# Mutating a minibinder against a Streptomyces peptidase

The target, a peptidase from an unclassified Streptomyces (possibly just one domain): MGEMQMSRYPVAPGCELNVRSGPGTGYAVVDVLPQGATVPVNCQTPGTTVSGPYGTSNIWDNIGNGRFVSDAYVKTGSDGYVAARCG

The starting binder, 70 residues long: GPGGASGMTVEQQKEFLRRMIAALAEKPDDPEFAELYRRFRELYEALERASPAAREPIYEEIRRVPREHN

Modelled complex:
Amino acid sequence: MGEMQMSRYPVAPGCELNVRSGPGTGYAVVDVLPQGATVPVNCQTPGTTVSGPYGTSNIWDNIGNGRFVSDAYVKTGSDGYVAARCG
Amino acid sequence: GPGGASGMTVEQQKEFLRRMIAALAEKPDDPEFAELYRRFRELYEALERASPAAREPIYEEIRRVPREHN
């Protein structure tokens, strides 16, 4: 009866953000999000450390279909995890 | 104003750069972070020098340089 709720968060304004096939900068770039895009965060997992406008973080956000972005560029309002761990 | 409808103001762009510079300074011994730190410092200084007519190429670079690391 109730609607399924999924939090969406904005990507940092001012820059483009790579979407990768895994949780790290060693994984292939499979897409690019424009500034101001919003993403769902389905689950989160540690990976490559990245510095972004929201701090330095090793957290990567799964945004669906095996697609990952660095949490350092996603405005979740938290330094930590805001969704379940992946896996 | 008009800038709000189409994109970021110059002051919003400077704030993005300040945040990047501060985050990158946390890892001063990492060569990749040090290189990006220098590049963002250079972009900030270029933006401060630029007349309004010369800003768009700098904005384009600000949008793209993070992709080398993210």
């Amino acid at each position: 009866m109730g609607e399924m709720q999924m939090s969406r968060y904005p990507v940092a304004p001012g820059c483009e953000l790579n979407v990768r096939s895994g949780p790290g900068t060693g994984y292939a770039v499979v897409d690019v999000l424009p500034q101001g895009a919003t993403v769902p965060v389905n689950c989160q997992t540690p990976g490559t450390t990245v510095s972004g406008p929201y701090g330095t973080s090793n957290i990567w956000d799964n945004i669906g279909n095996g697609r990952f972005v660095s949490d350092a560029y996603v405005k979740t309002g938290s330094d930590g995890y805001v969704a379940a761990r992946c896996g | 104003g008009p800038g709000g409808a189409s994109g970021m103001t110059v002051e919003q762009q400077k704030e993005f750069l300040r945040r990047m510079i501060a985050a990158l300074a946390e890892k001063p011994d990492d060569p990749e972070f040090a290189e990006l730190y220098r590049r963002f410092r250079e972009l900030y200084e270029a933006l401060e020098r630029a007349s309004p007519a010369a800003r768009e190429p700098i904005y384009e670079e600000i949008r793209r340089v993070p992709r080398e690391h993210n």

## The site

The binder began with helix 1 against a target loop running from Ser51 to Thr56, while helix 3 and the C-terminus lay along target Cys15 to Arg20. Target Tyr73 touched both parts. All structures and binding effects described here were calculated, and none was measured.

At each step, a script mutated the baseline, meaning the best design so far. Mutations always refer to the binder, and the peptidase's residues are marked "target".

## Helix 3 and the binder's loops

Step 1 was Ile62Leu + Arg67Asn. Ile62 had grazed target Gly14 and Cys15, while Arg67 had packed on target Glu16, Asn18 and Val32, with a salt bridge to Glu16 and hydrogen bonds to Asn18. Predicted affinity fell. Leu62 made no lasting contact, and Asn67 kept only a backbone hydrogen bond to target Asn18. Short, neutral asparagine cannot replace arginine's reach or charge, which probably explained the loss.

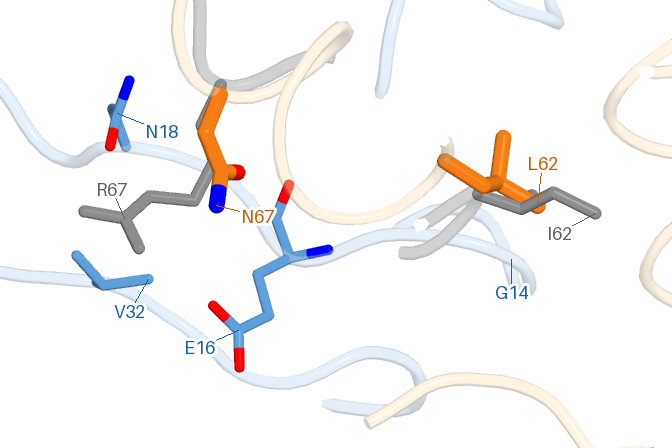
Arg67Asn + Ile62Leu near target Gly14, Glu16, Asn18 and Val32, with old side chains gray, new ones orange and target residues blue. Each close-up shows one of several predicted models, with close polar atoms joined by dashes; the text counts only contacts that most of the models share.

Step 2 tried Ser6Leu + Lys27Ala. Ser6 had no stable contact, and Lys27 only brushed target Thr56. The design ranked better and became the baseline. Leu6 packed on target Gln35, Ala27 lightly touched target Ser51 and Thr56, and binder Phe33 gained target Thr49. Either the added packing or the removal of a long, charged side chain could have helped.

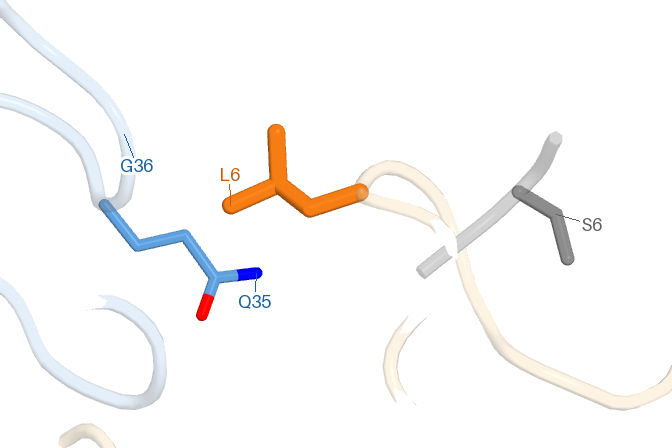
Ser6Leu near target Gln35 and Gly36, with the old binder laid onto the new pose.

## Aromatic residues and their neighbors

Step 3 combined Phe16Asn + Ala23Gly. Phe16 had rested on target Cys15 and Pro53; Ala23 had packed on target Gly55 and hydrogen-bonded through its backbone to target Thr56. Predicted affinity dropped sharply. Asn16 packed on target Pro13 and bonded to its backbone, while Gly23 only skimmed the loop. The likely costs were losing a ring that spanned two target loops and putting flexible glycine in a helix.

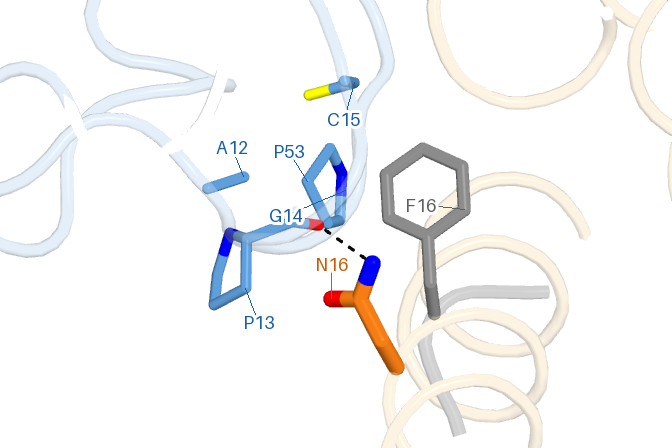
Phe16Asn beside target Pro13, Gly14, Cys15 and Pro53.

In step 4, Phe33Gly + His69Gln replaced a ring packed on target Thr49 and a histidine grazing target Thr25 and Val50. The ranking was essentially unchanged, and the baseline stayed. Gly33 lost its contact, Gln69 remained peripheral, and binder Ala23 lost its bond to target Thr56. The Phe33 contact apparently contributed little.

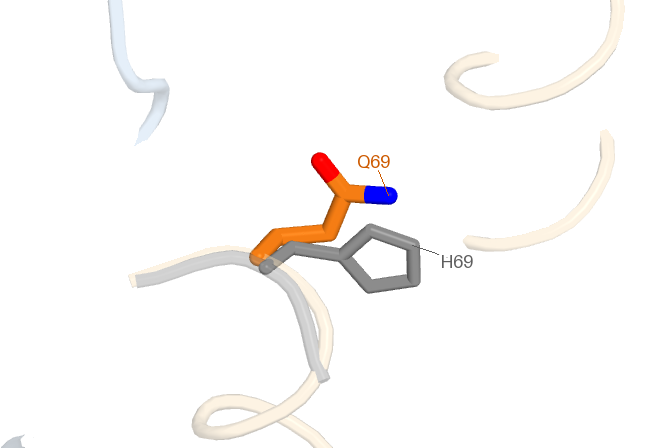
His69Gln, with no target residue close enough to draw.

Step 5 made Phe16Asp + Arg63Ser. Both old residues had touched target Cys15, and Phe16 also target Pro53. The result was expected to be a much weaker binder. Asp16 scarcely reached target Pro13, Ser63 made a backbone hydrogen bond with target Glu16, and binder Arg19 lost target Pro53. A small, charged side chain probably suited the nonpolar Cys15 and Pro53 surface poorly.

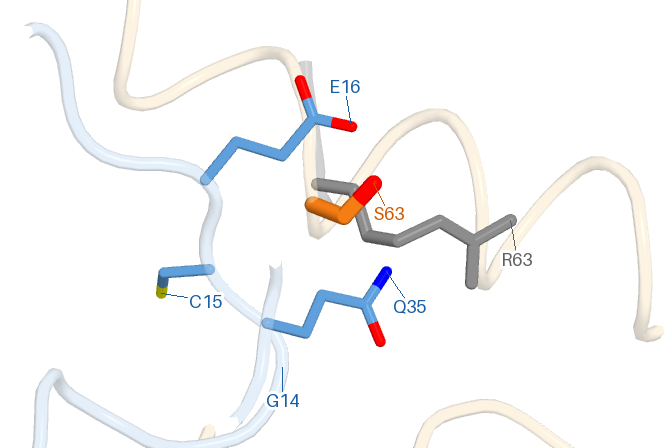
Arg63Ser near target Gly14, Cys15, Glu16 and Gln35.

## The target's Ser51 patch and the binder's ends

Step 6 introduced Leu24Ala + Asn70Gln. Leu24 had packed on target Ser51. Asn70 had packed on target Leu17 and Tyr73 and hydrogen-bonded to target Glu16, Asn18 and Arg20. This design ranked far worse. Ala24 no longer reached the target, whereas Gln70 kept everything except the bond to the side chain of target Asn18. Lost leucine packing seemed the likelier cause.

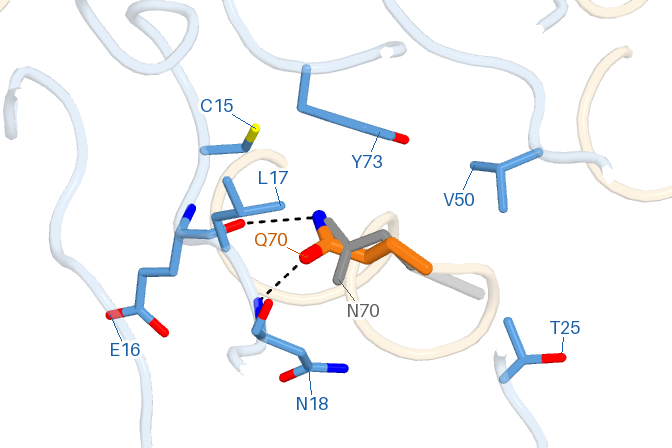
Asn70Gln among target Glu16, Leu17, Asn18 and Tyr73.

Step 7 paired Ala27Asp + Asn70Gln, changing the light contact with target Ser51 and Thr56 along with the same terminal asparagine. The pair was expected to hurt. Gln70 behaved as before, Asp27 found no partner, and binder Phe33 lost target Thr49. An unpaired charge at the interface's edge may have been unfavorable, though the two effects could not be separated.

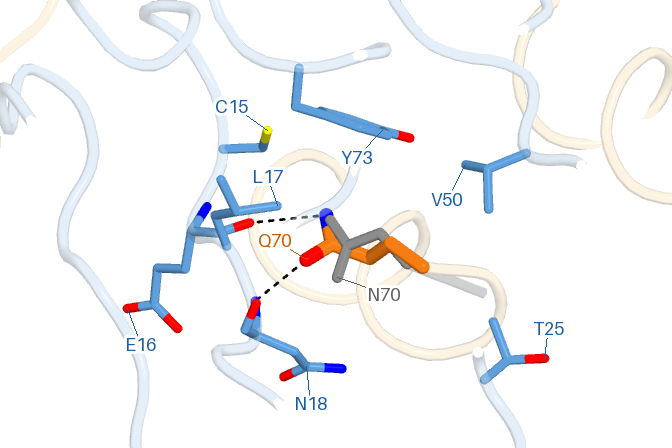
Asn70Gln near target Cys15, Glu16, Leu17, Asn18 and Tyr73.

Step 8, Leu6Ser + His69Tyr, reverted the leucine on target Gln35 and replaced the histidine near target Thr25 and Val50. Predicted affinity held about level, so neither mutation was kept. Ser6 and Tyr69 made only glancing contacts. This hinted that Lys27Ala had mattered more than Ser6Leu in step 2, unless Tyr69 masked a loss.

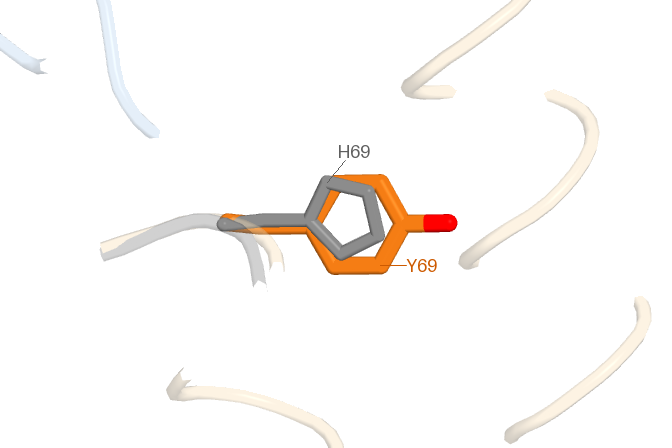
His69Tyr, with no target residue near enough to be shown.

Step 9 was Leu24Lys + Ala27Gly. Leu24 had leaned on target Ser51, and Ala27 had brushed target Ser51 and Thr56. By the score, the design was far inferior. Neither new residue held a contact, and binder Leu6 and Phe33 lost their packing on target Gln35 and Thr49. As in step 6, removing Leu24 may have unsettled the wider fit.

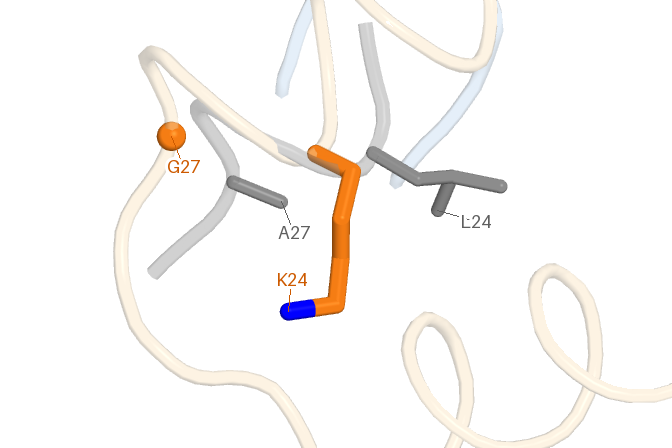
Ala27Gly + Leu24Lys, with the old binder laid onto the new pose and no target residue close enough to draw.

## Along the target's Pro53 loop

Step 10, Phe16Tyr + Phe33Tyr, added hydroxyls to the ring on target Cys15 and Pro53 and the ring on target Thr49. Predicted affinity fell steeply. Tyr16 kept its partners and added target Gly14, and Tyr33 bonded to the backbone of target Ser51, but binder Ala23 lost target Gly55 and Thr56. Accommodating the hydroxyls may have disturbed helix 1 at a cost the new contacts could not repay.

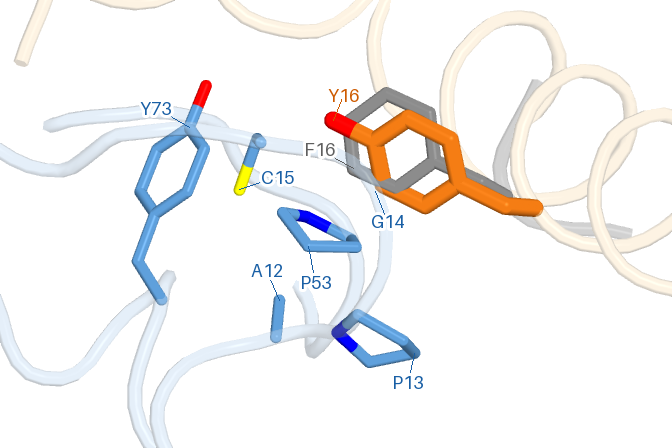
Phe16Tyr among target Gly14, Cys15, Pro53 and Tyr73.

Step 11 tested Arg19Ile + Ala27His. Arg19 had packed on target Pro53, and Ala27 had sat lightly against target Ser51 and Thr56. The design ranked worse. Ile19 kept target Pro53 and His27 hydrogen-bonded to target Thr56, but binder Leu6, Met20 and Ala23 each lost packing. A local gain apparently came at the expense of the surrounding fit.

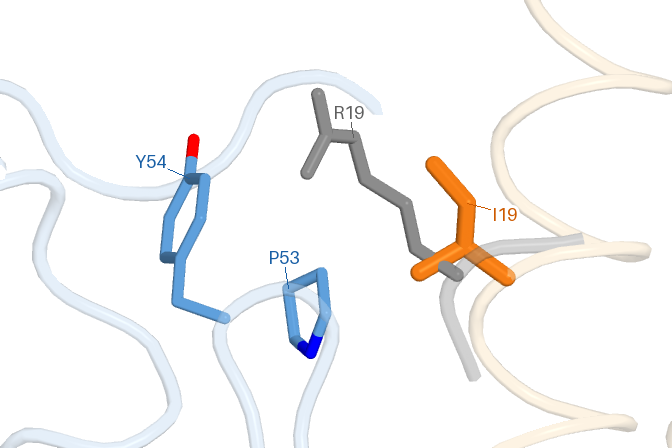
Arg19Ile beside target Pro53 and Tyr54.

Step 12 applied Phe16Ile + Leu24Phe to the residues covering target Cys15 and Pro53, and target Ser51, respectively. These mutations were expected to hurt badly. Ile16 packed only on target Pro13, Phe24 stayed on target Ser51, and binder Met20 traded target Gly52 for Cys15. Both replacements were hydrophobic, so shape probably mattered as well as nonpolar character.

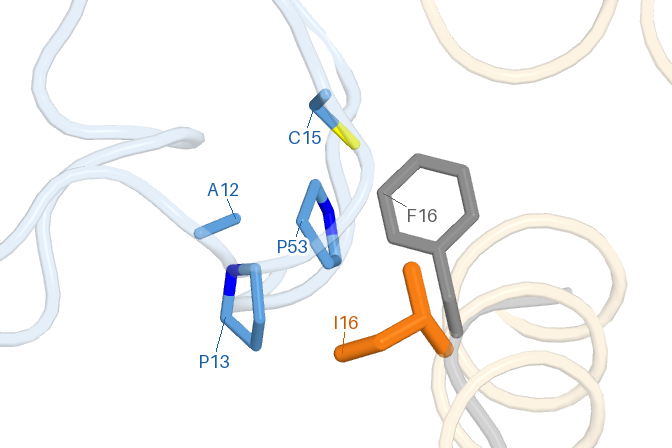
Phe16Ile near target Pro13, Cys15 and Pro53.

Step 13 brought Ala23Ser + Arg63Met. Ala23 had contacted target Gly55 and Thr56, and Arg63 had packed on target Cys15. Predicted affinity rose, and both mutations entered the baseline. Ser23 kept alanine's contacts and added hydrogen bonds to the backbone of target Gly52 and Gly55. Met63 packed on target Cys15 and Glu16, and binder Phe16 replaced Met20 on target Tyr73. Glycine leaves the backbone accessible, which plausibly suited a small hydroxyl, though Met63 may have shared the credit.

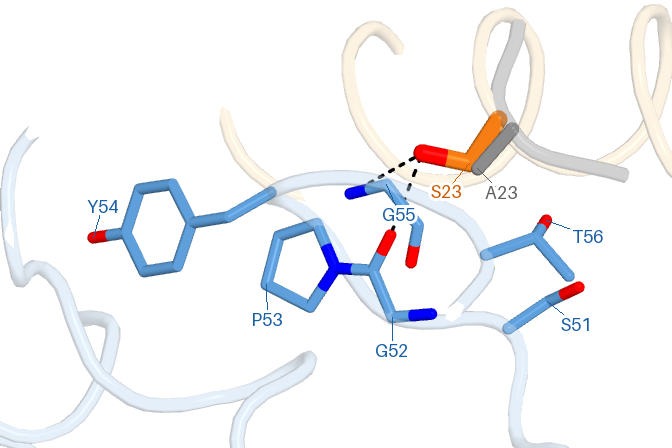
Ala23Ser against the target loop containing Gly52, Gly55 and Thr56.

## Around target Tyr73 and the rim

Step 14 was Pro66Ala + Asn70Gln. Pro66 had packed on target Cys15 and Tyr73, and Asn70 still held its network around target Glu16 to Arg20. The design was superior by the score and became the baseline. Ala66 just grazed target Tyr73. Gln70 kept its packing and its bonds to the backbone of target Glu16 and Asn18, but lost the other bonds, while binder Arg67 gained packing on target Asn18. Since Gln70 had appeared in two poorer designs, relieving helix 3 of a proline was a plausible cause, perhaps acting together with the longer glutamine.

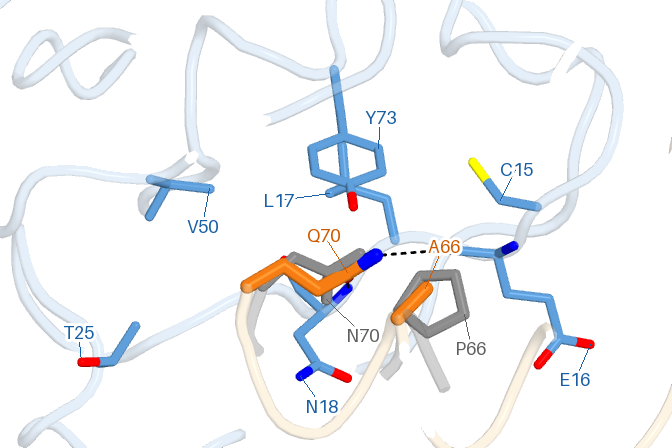
Asn70Gln + Pro66Ala near target Cys15, Glu16, Leu17, Asn18 and Tyr73.

Step 15 made Gly3Glu + Met8Leu. Gly3 had been clear of the target, while Met8 had packed on target Gly14, Cys15 and Gln35. The design ranked about the same and was not adopted. Glu3 stayed free, and Leu8 kept all but target Cys15, suggesting some tolerance in this loop.

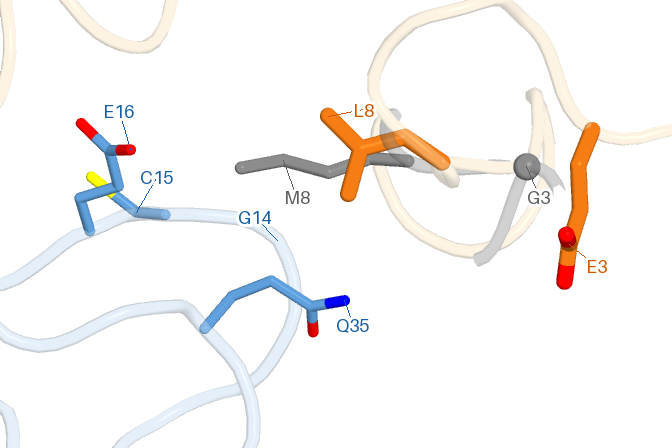
Met8Leu + Gly3Glu, with target Gly14, Cys15, Glu16 and Gln35.

Step 16 tried Ala27Ser + Phe33Ile. Ala27 had skimmed target Ser51 and Thr56, and Phe33 now packed on target Thr49 and Ser51. A weaker binder was predicted. Ser27 made no stable contact, and Ile33 hardly reached target Ser51. Because glycine had been tolerated at 33, lost ring packing alone was an unconvincing explanation, and losing Ala27 may have mattered more.

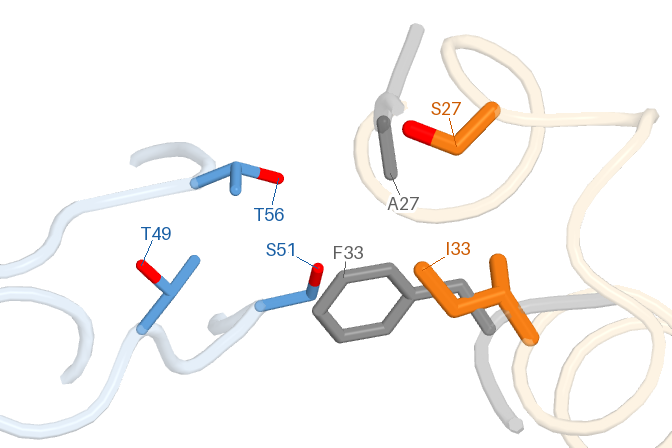
Phe33Ile + Ala27Ser near target Thr49, Ser51 and Thr56.

Step 17 combined His69Asp + Gln70Val. His69 had grazed target Thr25 and Val50; Gln70 had bonded to the backbone of target Glu16 and Asn18 and packed on target Leu17 and Tyr73. Predicted affinity fell a long way. Asp69 stayed marginal. Val70 packed on target Val50 and Tyr73 and made a backbone bond to target Arg20, but glutamine's bonds vanished, and binder Arg67 lost part of its hold on target Asn18. The exposed target backbone probably needed an amide side chain as its partner.

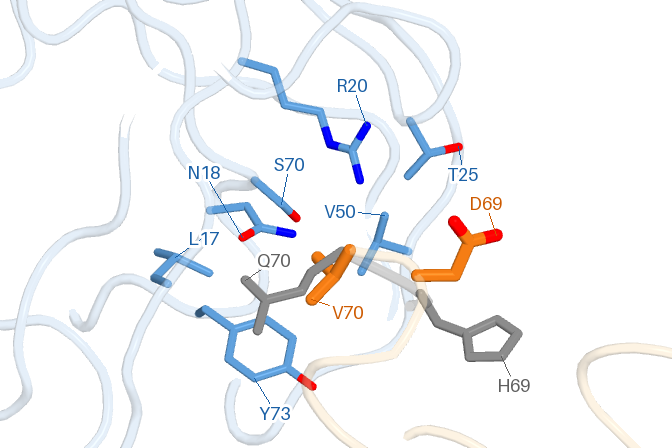
Gln70Val + His69Asp near target Leu17, Asn18, Arg20, Val50 and Tyr73.

Step 18 was Gln13Met + Ala66Leu. Gln13 had hydrogen-bonded to the backbone of target Gly14, and Ala66 had lightly touched target Tyr73. The design ranked worse. Met13 lost the bond, and although Leu66 packed on target Tyr73, binder Arg67 lost packing and a hydrogen bond with target Asn18. The extra nonpolar contact apparently did not offset these losses.

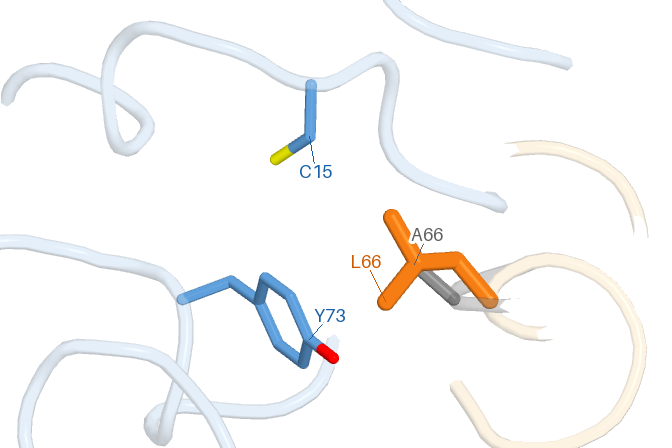
Ala66Leu beside target Cys15 and Tyr73.

## The whole interface

The best design came from step 14 and carried Ser6Leu + Ala23Ser + Lys27Ala + Arg63Met + Pro66Ala + Asn70Gln. It ranked far better than the start, and its interface was predicted with confidence.

Its sequence: GPGGALGMTVEQQKEFLRRMIASLAEAPDDPEFAELYRRFRELYEALERASPAAREPIYEEIMRVAREHQ

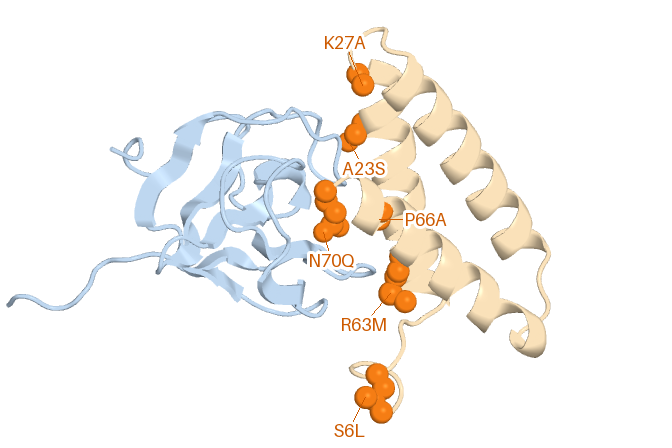
The final complex, with the target pale blue, the binder pale orange and side chains that differ from the start as orange spheres.

Because mutations came in pairs, conclusions about single positions remain inferences. On helix 1, the predictions favored Phe16 across target Cys15, Pro53 and Tyr73, and Leu24 on target Ser51; every design replacing either ranked far worse. Met20, never mutated, packed between them. Small residues suited the target's glycine-rich loop, with serine at 23 to bond to its backbone and alanine at 27.

At the other end, the predictions favored Arg67 against target Glu16 and Asn18, an amide at 70 to bond to the target backbone, methionine at 63 and alanine at 66. Positions 3, 6, 8 and 69 appeared more forgiving, and the evidence at 33 was mixed. The changes to avoid were different shapes or polar groups at 16 and 24, bulk or charge at 27, a nonpolar residue at 70, and any new contact that cost the established ones around it.